Designing a minibinder against methylglyoxal synthase

A binder for this site on Thomasclavelia methylglyoxal synthase has to cover strands, loops and helices that mix hydrophobic side chains with charged groups and backbone polar atoms. The problem is to bury the former without stripping water from the latter and leaving them unpaired. Our starting point is a helical minibinder of 69 residues. Every structure and outcome here comes from computation, with no binding assay behind it.

Target sequence: MNIALIAHDQKKKELIDFVKDNEKLFSKHTLYGTGTTGKKIMENTNLHIARFLSGPYGGDQQIGNLIALGQMDMVFFFRDPLTAQPHEPDISALMRLCDVHSIPLASNKATALIFLNIL

Starting binder: GPSLQEQLEEEVKDMTIEDFIPYQIRIFKEFKASGYSDEKKEKMFRAMDKAFSKYLDRVEEEMAEEASQ

Predicted starting complex, target first:
Amino acid sequence: MNIALIAHDQKKKELIDFVKDNEKLFSKHTLYGTGTTGKKIMENTNLHIARFLSGPYGGDQQIGNLIALGQMDMVFFFRDPLTAQPHEPDISALMRLCDVHSIPLASNKATALIFLNIL
Amino acid sequence: GPSLQEQLEEEVKDMTIEDFIPYQIRIFKEFKASGYSDEKKEKMFRAMDKAFSKYLDRVEEEMAEEASQ
Repeated sequence: MNIALIAHDQKKKELIDFVKDNEKLFSKHTLYGTGTTGKKIMENTNLHIARFLSGPYGGDQQIGNLIALGQMDMVFFFRDPLTAQPHEPDISALMRLCDVHSIPLASNKATALIFLNIL
Repeated sequence: GPSLQEQLEEEVKDMTIEDFIPYQIRIFKEFKASGYSDEKKEKMFRAMDKAFSKYLDRVEEEMAEEASQ
């Protein structure tokens, strides 16, 4: 599967730890990430990630483009619901595209744990 | 001759971000689908990771610099 890995700054550690704890499952798939998130996951694992720009520079929109083109199968996007984000409209657009294209989206760890059953 | 990392760095150094993204995805999928040994694939992916991270870090530094002007 093609899997996107995205996290807000306050949730990056949680996503990194989640991916690291399940590294073997993720290694079977083609992984994409926004610039900083992708970089930090690769620094903490032996996984290989196709990196886009960081979120503030349009990385979320680049992932959205892949969703719109039918080239993304699943998205892990650990959102920070308590902090205003400079690129909030891009985040909302990404989530809407997942809905439009019926792409499974895990926005928190509980949902991500359920998704592990199909990796 | 140049290492795989050096070859990839040279290939992408003048690409626009619009061209880089589909190029990276194509190379990534080609390496993953290759018939090479796991050991060789790991070396290829490490070279790619280093070259493409260097490209992206530079591009973001340039974008940040332009935004501050």

Each round makes one substitution in the running best, which is initially the starting binder.

1. With E60D introduced, the binder's predicted affinity for the target falls. In the binder's third helix, E60 lies against target L53 and Y57 and hydrogen-bonds to both the side chain and backbone of S54. Aspartate keeps only the side-chain bond, so the same charge, one methylene shorter, apparently lacks the reach. E60 stays.

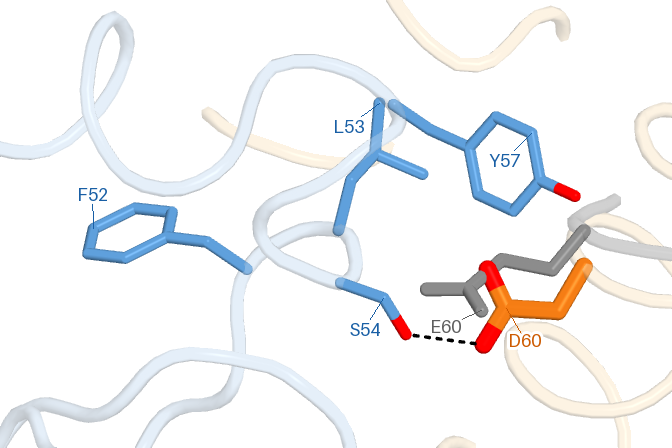
E60D beside target L53, S54 and Y57, with the old side chain gray, the new one orange and target residues blue. These views use one predicted model apiece and draw its polar contacts as dashes; only those that persist from model to model count as bonds in the text.

2. E60K makes predicted binding weaker. Lysine has the length, but its ammonium cannot accept hydrogen bonds, and it holds no lasting contact with the target. This position seems to need both the reach and the carboxylate of glutamate, which is retained.

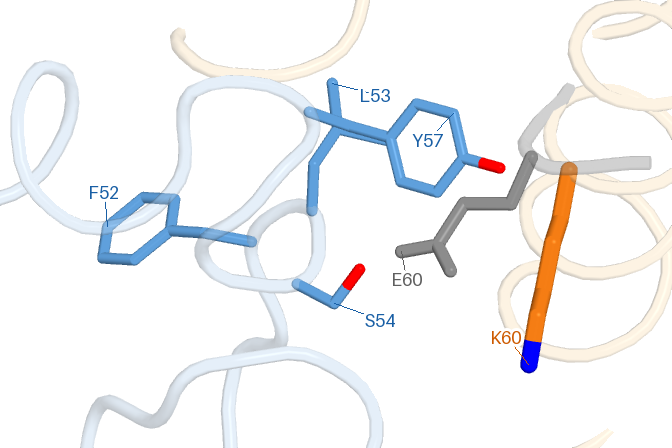
E60K with target L53, S54 and Y57.

3. Under S53N, the modelled interface becomes neither stronger nor weaker. Asparagine preserves this third-helix serine's hydrogen bond to target R51 and also leans against that arginine, while binder E60 loses touch with target Y57. Gain and loss may cancel, and we keep serine.

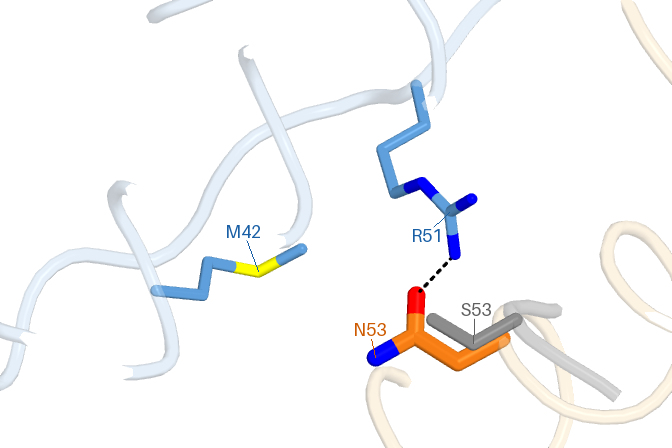
S53N with target M42 and R51.

4. With I17M introduced, computed affinity holds steady. Both side chains extend from the binder's second helix to rest on target L53, suggesting that this contact accepts branched and unbranched hydrophobes alike. The running best is unchanged.

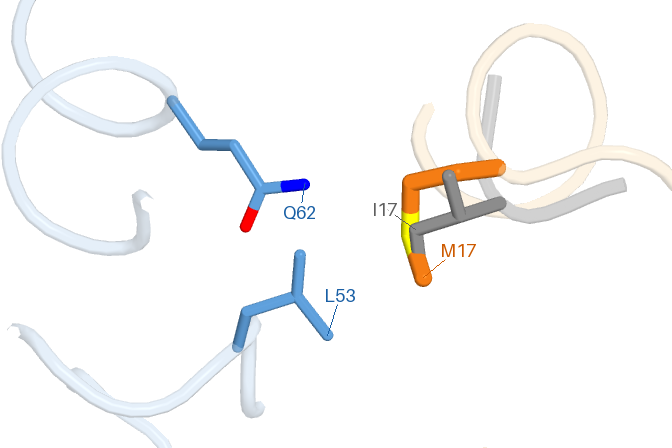
I17M with target L53 and Q62.

5. L56Y makes predicted binding much weaker. Binder L56, in the third helix, sits against target R51 and F52. Tyrosine keeps those contacts, reaches L53 and hydrogen-bonds to the R51 backbone, but binder E60 comes away from target L53 and Y57. The ring probably crowds its neighbour one helical turn along, and it is rejected.

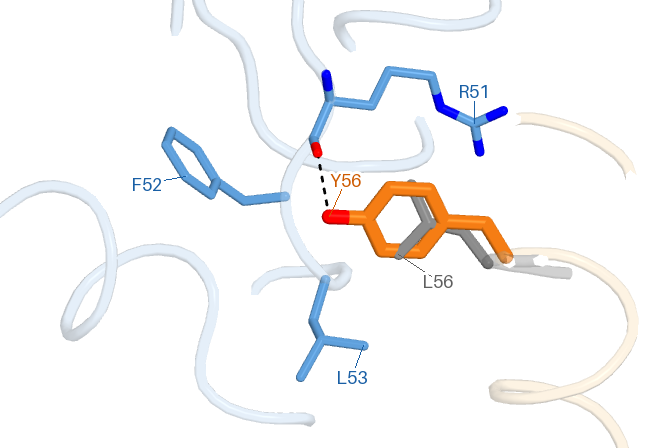
L56Y with target R51, F52 and L53.

6. Under F45L, the interface is predicted to become stronger. Leucine lies against target H48 from the third helix, as phenylalanine does, and binder K32 loses a hydrogen bond to the backbone of target S27. The contacts do not explain the gain, though a smaller hydrophobe may fit more easily beside the imidazole. F45L joins the running best.

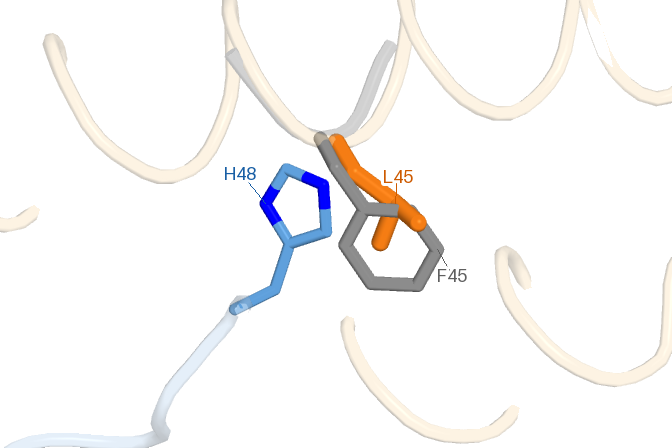
F45L with target H48.

7. With L56Y introduced on this new background, predicted affinity again falls sharply. Leucine here touches only target R51, whereas tyrosine adds F52, L53 and the bond to the R51 backbone. Binder E60 again leaves target L53, and binder K29 leaves target T30. The repeat supports crowding as the cause, and L56 stays.

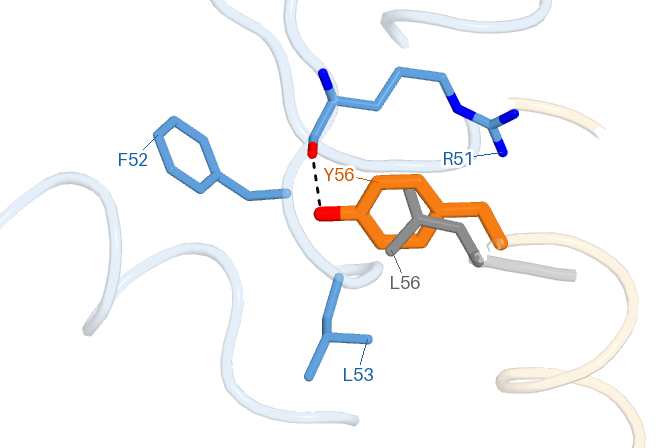
L56Y in the L45 binder, with target R51, F52 and L53.

8. L56F makes computed binding weaker. Phenylalanine likewise spreads from target R51 to F52 and L53. Binder E60 gains a salt bridge to target R51 but loses its contact with L53, and binder S53 loses its hydrogen bond to R51. The ring itself therefore looks disruptive, with tyrosine's hydroxyl perhaps adding to the cost. We keep leucine.

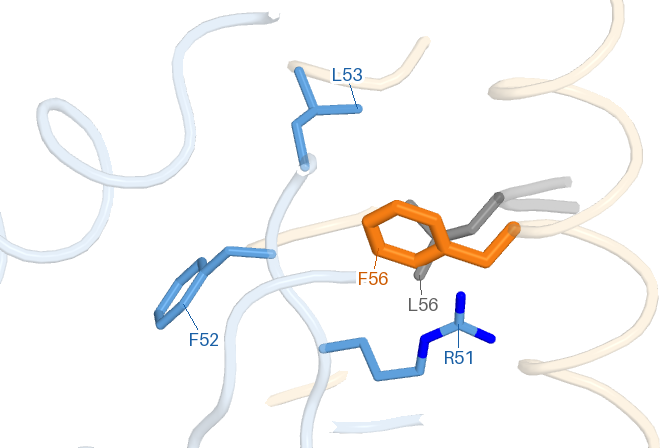
L56F with target R51, F52 and L53.

9. Under L45Y, the modelled interface becomes much weaker. Tyrosine still rests on target H48, so the contacts give no explanation. Restoring the ring may undo leucine's advantage, and the hydroxyl may be shielded from water without finding a partner. L45 remains.

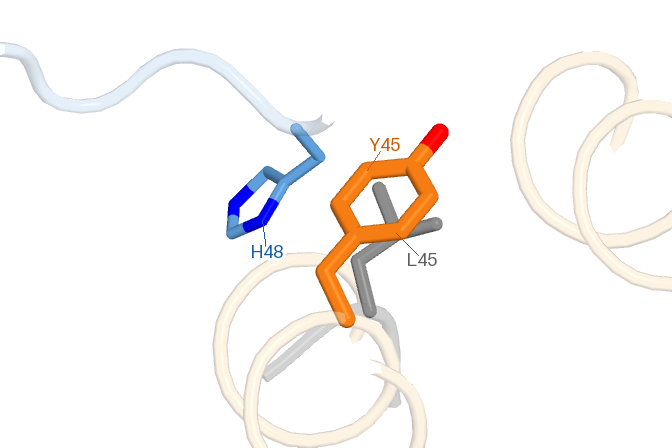
L45Y with target H48.

10. With L56I introduced, predicted affinity rises. Isoleucine keeps the contact with target R51 and adds F52, while binder D49 settles against target M42. Unlike the aromatics, it stops short of target L53 and leaves binder E60 in place, so its compact, β-branched shape plausibly fills the space without crowding. The running best now carries F45L and L56I.

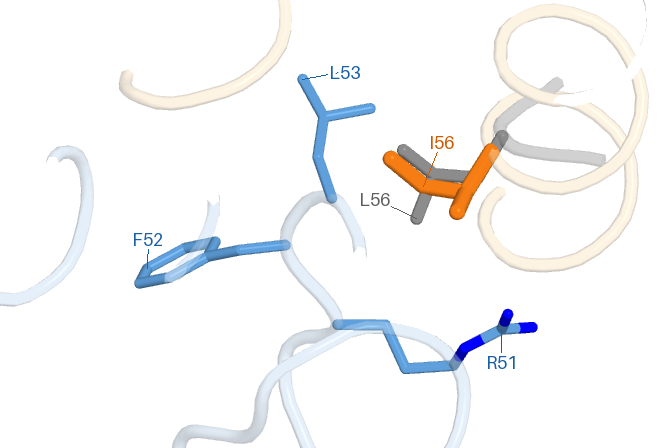
L56I with target R51, F52 and L53.

11. M63I makes predicted binding no different. Late in the third helix, either residue covers target L53 and Y57. Binder R46 loses its contacts with target N46 and H48, including a backbone hydrogen bond to N46, at no evident net cost. Methionine is kept.

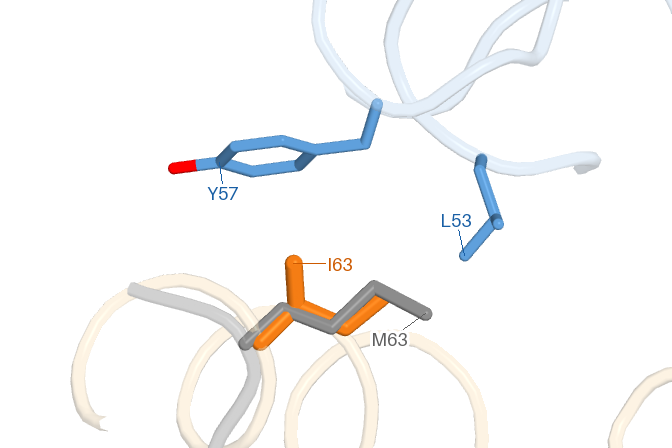
M63I with target L53 and Y57.

12. Under E42L, the computed interface becomes much weaker. Binder E42, in the third helix, hydrogen-bonds to target H48; leucine cannot, and merely grazes target N46. The binder shifts: its I21 leaves target Q62, and its I25 trades target F52 and L66 for T30 and A50. The glutamate probably helps fix the binder's register, and it stays.

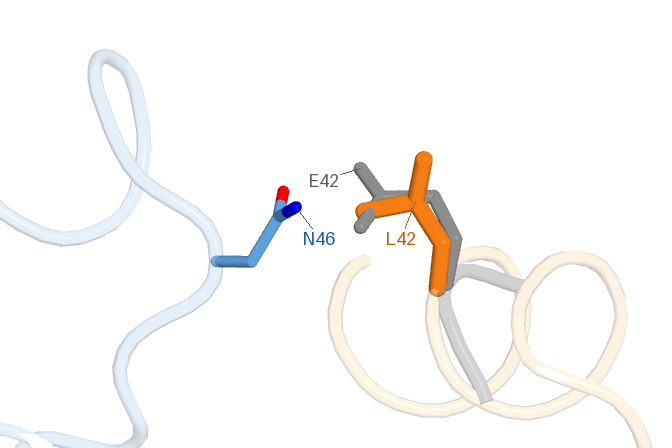
E42L with target N46, the old binder overlaid on the new pose.

13. With K29M introduced, predicted affinity falls. Binder K29, in the second helix, lies along target T30, whereas methionine meets target L69 and Q71 in a shifted pose. Binder I17 leaves target L53, and binder I21 moves from F52 onto L53. A new hydrophobe may favor an alternative docking that fits less well overall. K29 is retained.

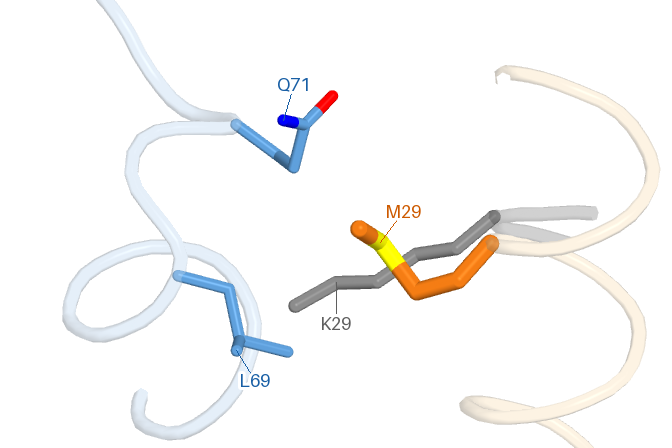
K29M with target L69 and Q71, the old binder overlaid on the new pose.

14. I17K makes modelled binding much weaker. Lysine only brushes target L53, and binder M63 loses its hold on that leucine too. Since methionine is tolerated at position 17, the likely trouble is a charge intruding on a hydrophobic cluster. I17 stays.

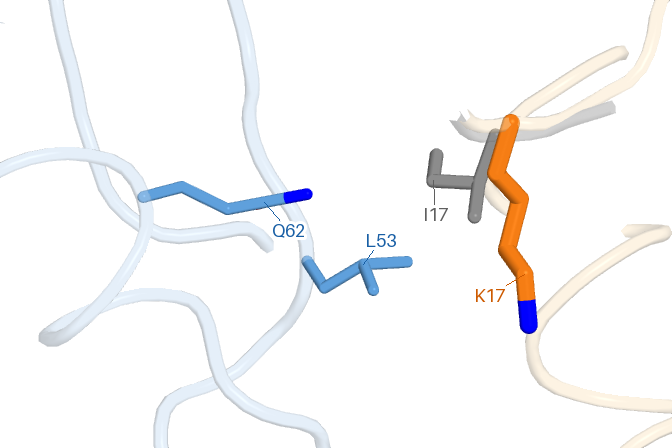
I17K with target L53 and Q62.

15. Under I25L, the interface is expected to become weaker. From the second helix, isoleucine nestles among target Y32, F52 and L66. Leucine misses F52, and binder I56 loses both target R51 and F52. The isomers have the same volume, so branching appears to matter here, and we keep isoleucine.

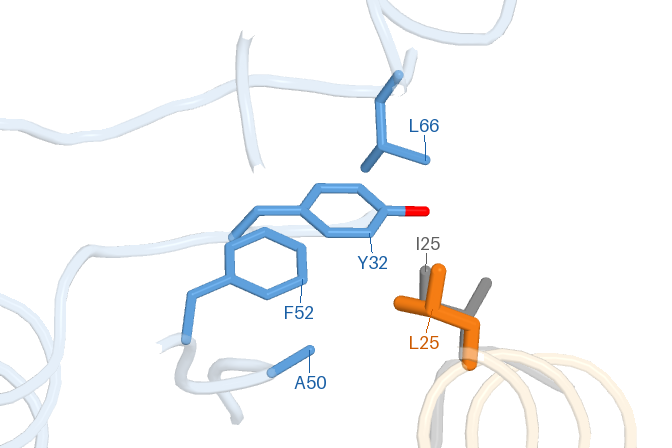
I25L with target Y32, A50, F52 and L66.

16. With A64Y introduced, predicted affinity holds steady. Near the end of the third helix, alanine and tyrosine both just skim target Y57. The position seems too peripheral for added bulk to count, and the substitution is not taken forward.

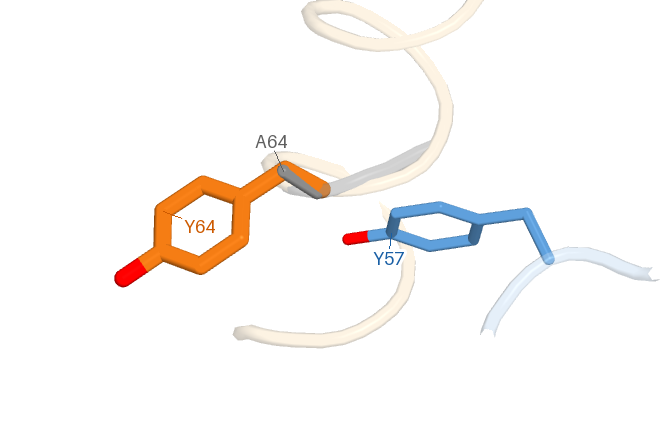
A64Y with target Y57.

17. L45Q makes computed binding much weaker. Glutamine still lies against target H48, but its amide gains no hydrogen bond to the target, and binder F28 loses contact with target T30. Together with the tyrosine result, this suggests that position 45 tolerates polar groups poorly. Leucine stays.

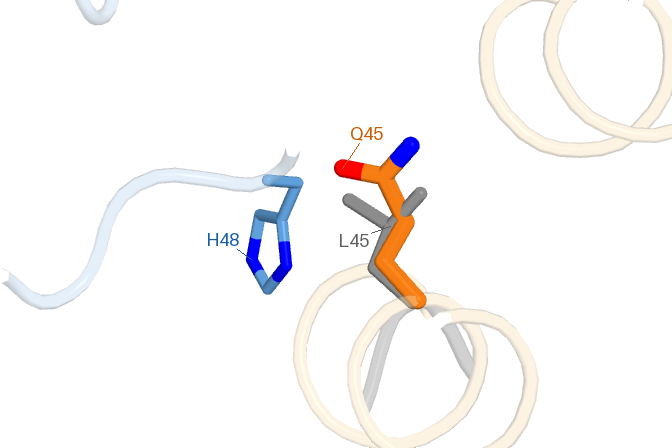
L45Q with target H48.

18. Under F28V, the modelled interface becomes weaker. The ring of binder F28 reaches from the second helix across target T30, H48, I49 and A50, while valine only grazes T30 and A50. It is probably too small to cover this broad patch, so F28 is retained.

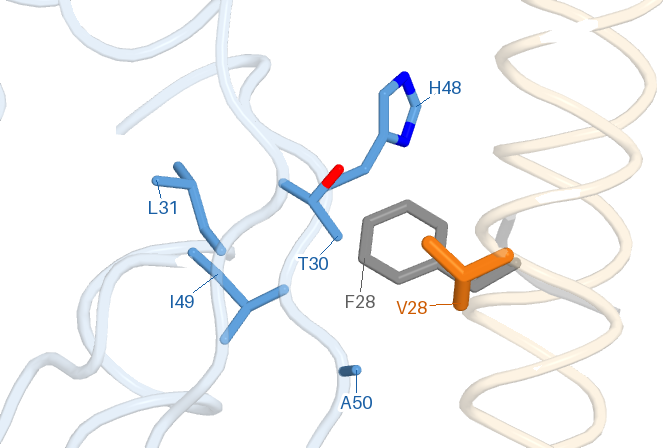
F28V with target T30, L31, H48, I49 and A50.

The best design overall is the one from round 10, carrying F45L and L56I. Its interface is modelled with confidence, and it is predicted to bind much more strongly than the starting binder.

Final binder: GPSLQEQLEEEVKDMTIEDFIPYQIRIFKEFKASGYSDEKKEKMLRAMDKAFSKYIDRVEEEMAEEASQ

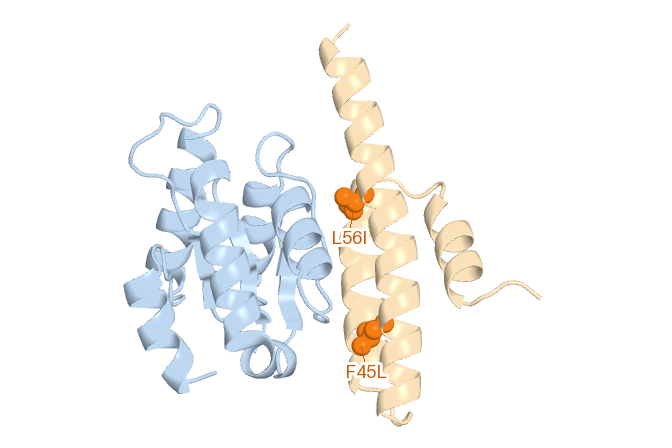
The final complex, with the target pale blue, the binder pale orange and the side chains that differ from the start as orange spheres.

For this target, the predictions favor closely fitted hydrophobes along the binder's second helix: isoleucine or methionine at 17 against target L53, isoleucine at 25 among target Y32, F52 and L66, and a broad ring at 28 over target T30 and H48 to A50. On the third helix they favor compact aliphatics, with leucine at 45 beside target H48 and isoleucine at 56 against target R51 and F52. Position 63 accepts methionine or isoleucine.

The favored polar anchors are binder E42, bonded to target H48, and binder E60, bonded to target S54, with serine or asparagine at 53 meeting target R51. The binder's I21, Q24, D49 and D57 also contribute contacts, the last a salt bridge to target R51, but these positions are not varied.

The predictions argue against rings at binder position 56, polar groups at 45, lysine at 17, a small residue at 28, and a shorter or positive side chain at 60. Hydrophobes at 29 or 42 risk shifting the whole pose. Here, a side chain that adds contacts of its own can still lower predicted affinity when its neighbours lose theirs.